Engineer: The target is bacterial RNA polymerase sigma-70 factor: MNKQITFIDIVKRHRGILYKVITMYCTNDDDKKDLEQEILIQIWKSLSSYNDSYAITTWLYRISMNVAISHYRKTFKKKVTLYD

The starting nanobody, numbered sequentially, is: QVQLVESGGGLVQAGGSLRLACIASGRTFGRQAMAWFRQAPGKEREFVAAITSRGRSTYYGESVKGRFTISRDNAKNTVYLQMNRLKPEDTAVYFCAAFLRLFGDDGDTPLYVFWGQGTQVTVSS

Predicted structure:
Amino acid sequence: MNKQITFIDIVKRHRGILYKVITMYCTNDDDKKDLEQEILIQIWKSLSSYNDSYAITTWLYRISMNVAISHYRKTFKKKVTLYD
Amino acid sequence: QVQLVESGGGLVQAGGSLRLACIASGRTFGRQAMAWFRQAPGKEREFVAAITSRGRSTYYGESVKGRFTISRDNAKNTVYLQMNRLKPEDTAVYFCAAFLRLFGDDGDTPLYVFWGQGTQVTVSS
């Protein structure tokens, strides 16, 4: 049994999932960089809790989407505040 | 390509403060998220704090939230960890890390997590 999967291997192997989510929620290059970094941080934090009874791609998609939605809410809230 | 040197560790009494610094060399420092991790004897390496390349977002481990503050000065290629209200449980070797980047904008993109050598923090009661 080996539940340890290296952060770098996971990210390199499945970077397409991350790119799809990032481009879905961001159009600005600076926002894309920020969102990328936030996703990478969250994957790292969550790596030890990965359970191999789930597909790695499903796990990555869920993390990426949760981060992206949270980022979108903060960005939208900030824009509304600025124009109120 | 990226070299990381931590400093600022030492012995401090419980309730005290320390400020760690991590100086990075390399052309891509301002384009990487930076983080602090720690490892106590006999324990696994624990996430402490992270900051995005532009400093717009910060993240903390639950055990340090509200007590530690991560910041960066991109002009000096330095990331800091301000550690307040230190507890004996904070005793560990603290490591600076640079996260890999997926979007390359200049062709010299580090694809790996780079680690420093670590700095010892000891908190006495």

Analyst: Every structure and binding outcome here is predicted, and none is measured.

Engineer: Is the A33→S, S53→N, F103→L design predicted to be worse at binding than the starting sequence?

Analyst: Yes, it is predicted to be worse. Originally, binder A33 and S53 meet target Q37, while F103 rests against target Y19, I22 and E36. The variant has no reliable modelled pose, so the cause is unclear.

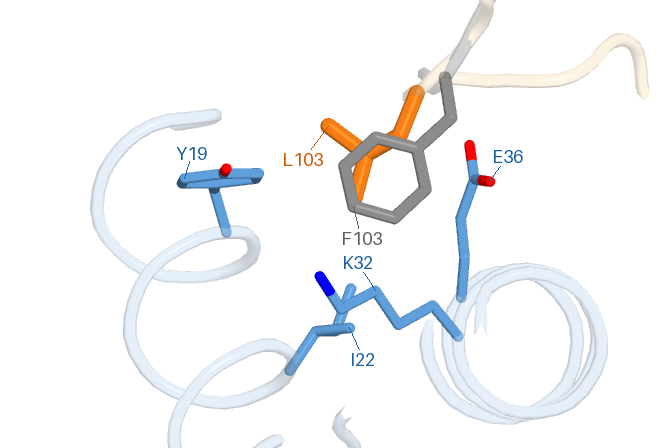
F103→L near target Y19, I22 and E36, with the old side chain gray, the new orange and target residues blue. Here and below, any dashes link polar atoms that lie close in one sampled model; a bond that most other predictions lack is treated as absent in the text.

Engineer: Assume A33→M, L102→G and F103→I are introduced. Is binding predicted to drop?

Analyst: No, it is predicted to stay about level. CDR3 positions 102 and 103 lose their hold on the target, but methionine in CDR1 reaches beyond target Q37 to L40 and I41, and binder D108 pairs with target R15. The gains may offset the losses.

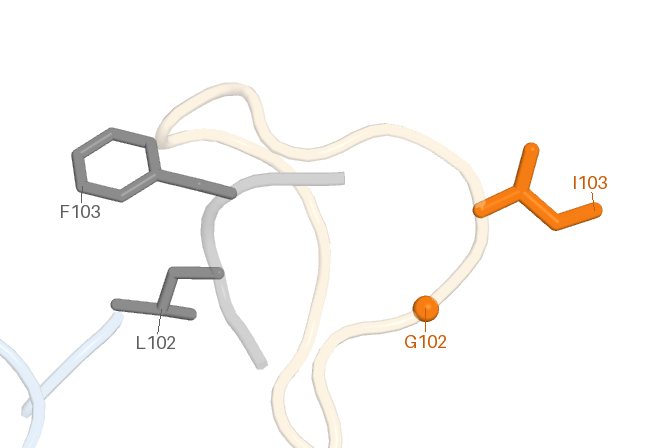
L102→G and F103→I, with the old binder overlaid on the new pose and no target residue close enough to draw.

Engineer: Do R31→S, R54→S and F99→Y strengthen or weaken the modelled complex?

Analyst: Neither, by prediction. Binder S31 gains a backbone hydrogen bond to target Q37, and position 54 trades a salt bridge with target D30 for a hydrogen bond to D34. Tyrosine gives up phenylalanine's packing on target I41 and W44, only grazing L40.

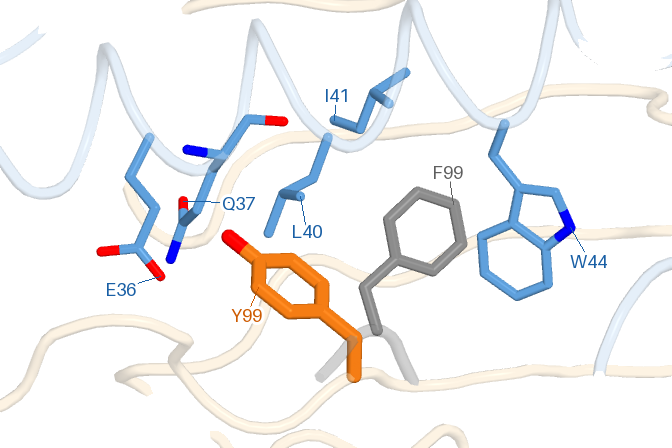
F99→Y near target L40, I41 and W44.

Engineer: Does the F99→L design lose predicted affinity?

Analyst: No, predicted affinity rises greatly. This CDR3 residue exchanges target I41 for F7 and L40 while keeping W44, which binder A35 and A97 now also touch. A smaller, branched side chain seems to fit this hydrophobic patch better than a ring. This becomes the parent sequence.

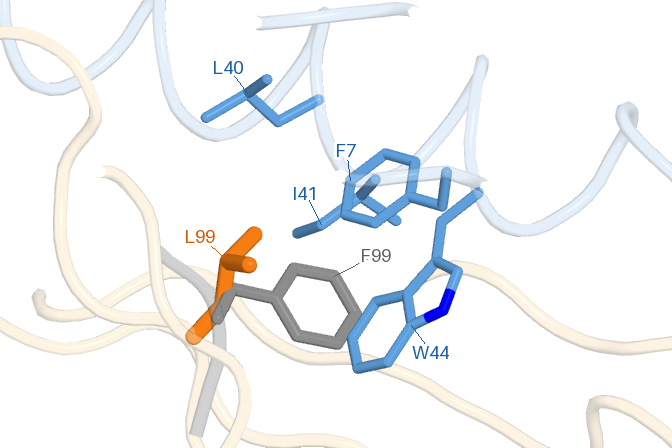
F99→L among target F7, L40, I41 and W44.

Engineer: Relative to the parent sequence, would I51→V, A97→I and D105→S be expected to raise or lower binding?

Analyst: They are predicted to lower it. Binder 51 still only brushes target I41, but 97 and 35 come off target W44, and serine ends the salt bridge from 105 to target K33. Either loss could matter.

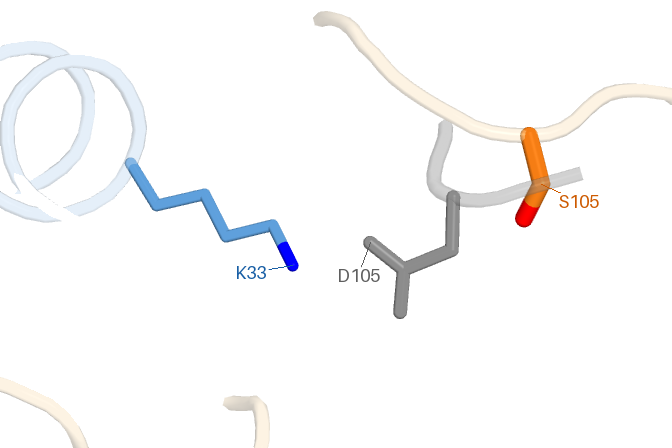
D105→S near target K33.

Engineer: Is the A35→S, A97→I, L111→Y design expected to be a worse binder?

Analyst: Yes, in the prediction. Binder 35 and 97 both leave target W44, tyrosine in CDR3 loses leucine's contacts with target I8 and V11, and binder L99 slips off target F7 and L40. Added bulk or polarity may disturb this close fit.

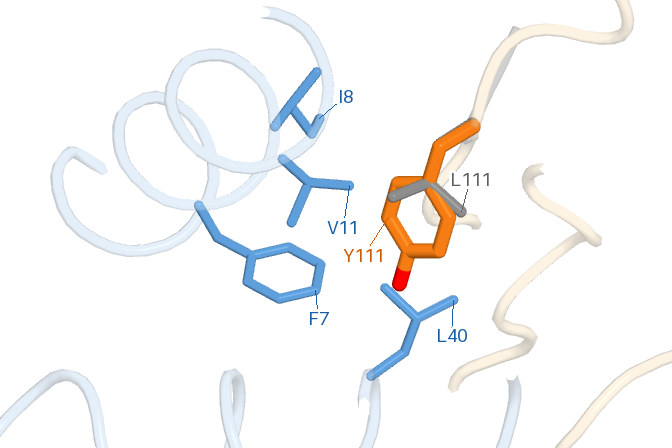
L111→Y near target F7, I8, V11 and L40.

Engineer: Assume Q32→L, F103→L and P110→A are introduced. Is binding predicted to drop?

Analyst: No, it is predicted to rise, and this becomes the parent sequence. Binder 103 shifts from target Y19 and E36 to K33, while 32 still skims target Q37 and 110 has no stable contact. These contacts don't explain the gain.

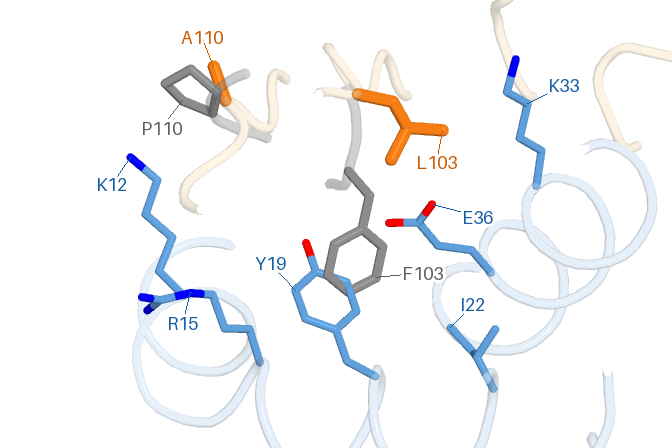
F103→L and P110→A near target K12, Y19, K33 and E36.

Engineer: Does V113→N strengthen or weaken the modelled complex?

Analyst: It is predicted to weaken it. Valine, late in CDR3, lies against target Q4, F7, I8 and W44. Asparagine hydrogen-bonds to Q4 and keeps I8 but loses both aromatic rings, suggesting that this spot needs a nonpolar side chain.

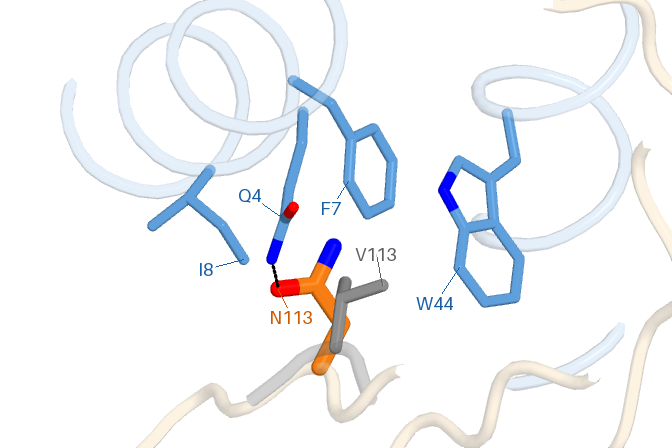
V113→N near target Q4, F7, I8 and W44.

Engineer: Does the I51→Y, R56→H, L111→I design lose computed affinity?

Analyst: Yes, the predicted loss is large. In CDR2, histidine drops arginine's salt bridges to target D31 and D34, and tyrosine loses a faint contact with target I41. Binder I111 keeps target V11 but not I8. No single change can be blamed.

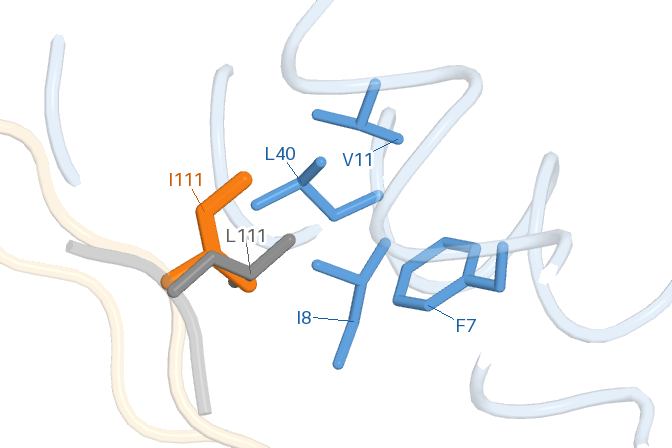
L111→I near target I8 and V11.

Engineer: Would A33→P, I51→L and R56→N be expected to raise or lower binding?

Analyst: Neither; it is predicted to stay similar. Binder 33 moves from target I41 to Q37, and 51 remains marginal. N56 also forfeits the bridges to target D31 and D34, so their loss alone probably doesn't explain the previous design's fall.

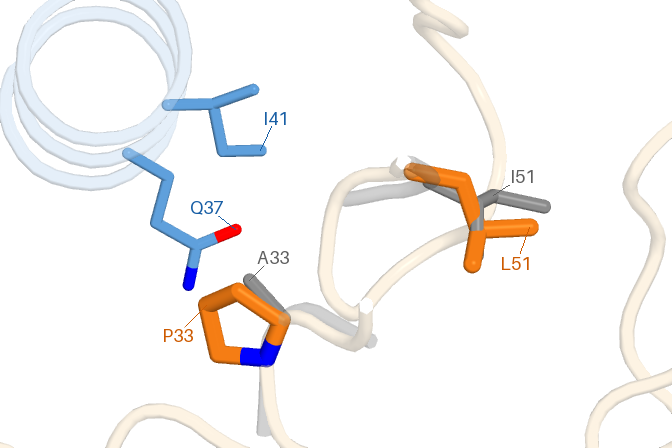
A33→P and I51→L near target Q37 and I41.

Engineer: Is the L99→I design predicted to be worse at binding than the parent sequence?

Analyst: No, it is predicted to be equivalent. Isoleucine covers the same target F7, L40 and W44, so either branched shape appears to fit. Leucine stays.

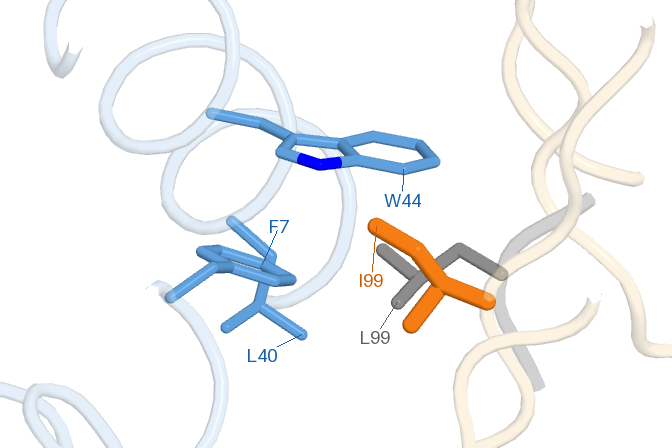
L99→I among target F7, L40 and W44.

Engineer: Assume S53→A, L100→T and L103→F are introduced. Is binding predicted to drop?

Analyst: No, it is predicted to rise, giving a new parent sequence. Where leucine touches only target K33, phenylalanine spans R15, L18, Y19, I22 and E36, with a backbone hydrogen bond to E36. Binder A53 keeps its backbone bond to target Q37, and T100 grazes target L40. The ring's reach plausibly helps, though it isn't tested alone.

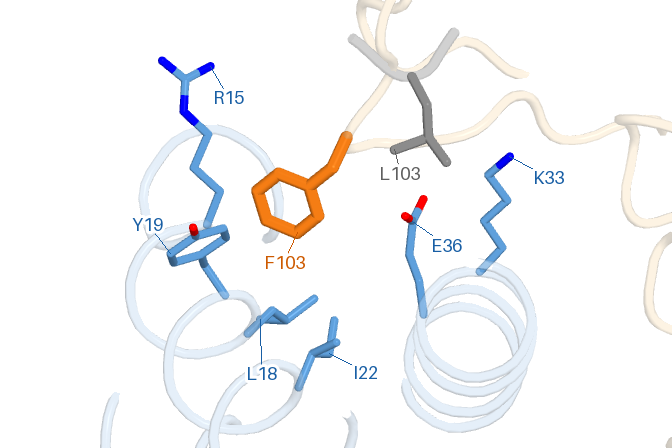
L103→F near target R15, L18, Y19, I22 and E36.

Engineer: Is A110→N expected to strengthen or weaken the complex?

Analyst: Neither, as modelled. Alanine only skims target K12 and asparagine makes no lasting contact, so this CDR3 position seems to contribute little directly.

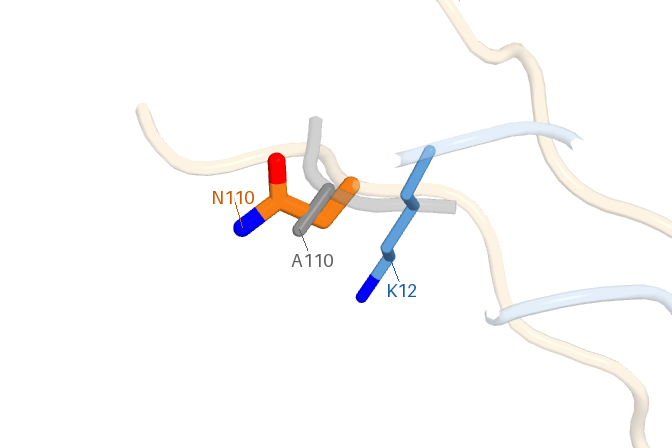
A110→N near target K12.

Engineer: Does the A33→L, A53→N, L111→Q design lose modelled affinity?

Analyst: Yes, it is predicted to. Binder L33 adds target W44 and N53 packs against target Q37, but Q111 abandons target I8, V11 and L40. Putting a polar amide on that nonpolar surface is a plausible cause.

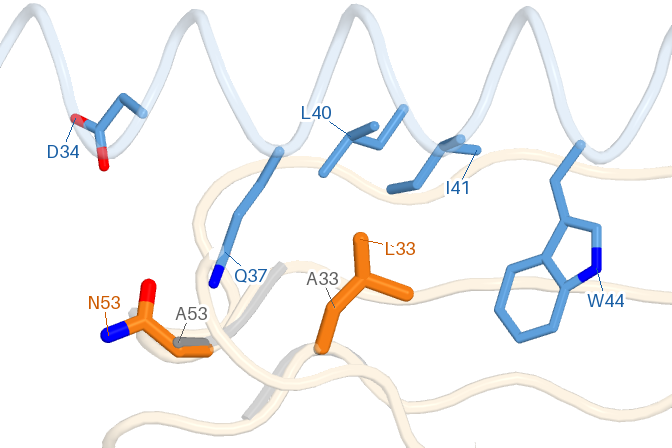
A33→L and A53→N near target Q37, I41 and W44.

Engineer: Would R31→Q, A53→N and S57→K be predicted to raise or lower binding?

Analyst: Neither; it is expected to stay about the same. Lysine in CDR2 turns a hydrogen bond with target E38 into a salt bridge, but sits near the target's positive K74. Binder N53 adds packing on target Q37, Q31 loses its backbone bond there, and R54 leaves target D30. The effects may cancel.

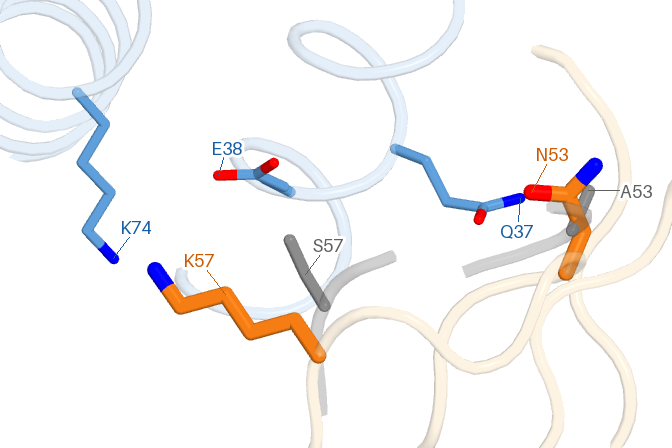
S57→K and A53→N near target Q37, E38 and K74.

Engineer: Is the G104→P design expected to be a worse binder?

Analyst: No, it is predicted to be about equal. Neither residue holds the target. Elsewhere, CDR3 gains salt bridges to target K33 and E36 and sheds some packing, so the loop appears to tolerate proline's stiffness.

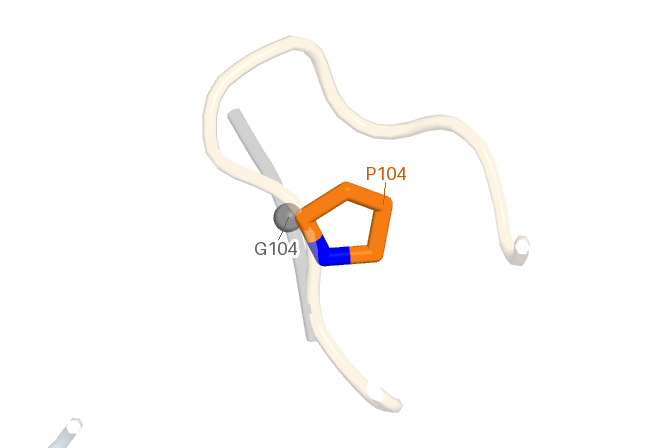
G104→P, with no target residue close enough to draw.

Engineer: Assume R54→Y is introduced. Is binding predicted to drop?

Analyst: Yes, it is. This CDR2 arginine forms salt bridges with target D30 and D34 and hydrogen-bonds to D30's backbone, while tyrosine hardly reaches D34. The earlier serine at least made a hydrogen bond, so losing all polar pairing here may be the cost.

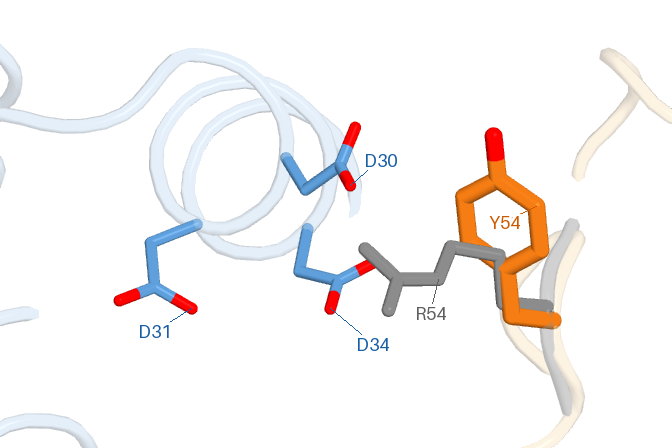
R54→Y near target D30, D31 and D34.

Engineer: Which design is best overall?

Analyst: The one carrying Q32→L, S53→A, F99→L, L100→T and P110→A, with F103 restored. It has a confidently modelled interface and is predicted to bind far better than the start: QVQLVESGGGLVQAGGSLRLACIASGRTFGRLAMAWFRQAPGKEREFVAAITARGRSTYYGESVKGRFTISRDNAKNTVYLQMNRLKPEDTAVYFCAALTRLFGDDGDTALYVFWGQGTQVTVSS

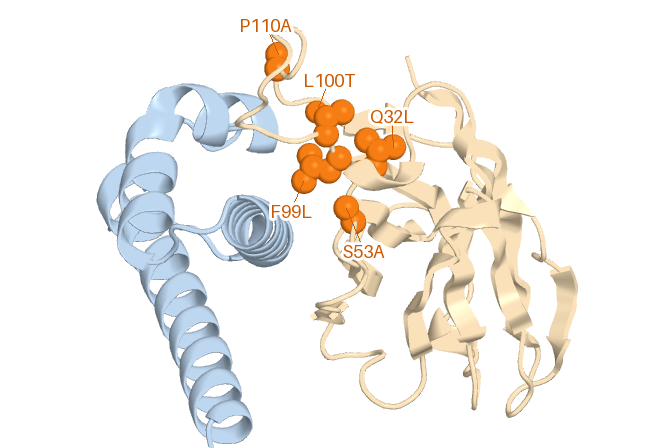
The final complex, with the target pale blue, the binder pale orange and changed side chains as orange spheres.

Engineer: What does this target want from a binder?

Analyst: The predictions favor nonpolar cover for the target's helical F7, I8, V11, L40 and W44. On the binder, that means leucine or isoleucine at 99, valine at 113 and probably leucine at 111, with small alanines at 35 and 97 and framework F37 and W115 around target W44. Phenylalanine at 103 reaches the target's L18, Y19 and I22, though leucine can be tolerated. In CDR2, they favor R54 facing target D30 and D34, and a backbone hydrogen bond from 53 to target Q37.

They disfavor phenylalanine at 99, asparagine at 113 and tyrosine at 54, each tested alone. Isoleucine at 97 and replacements for L111 look unfavorable too, but appear only alongside other changes.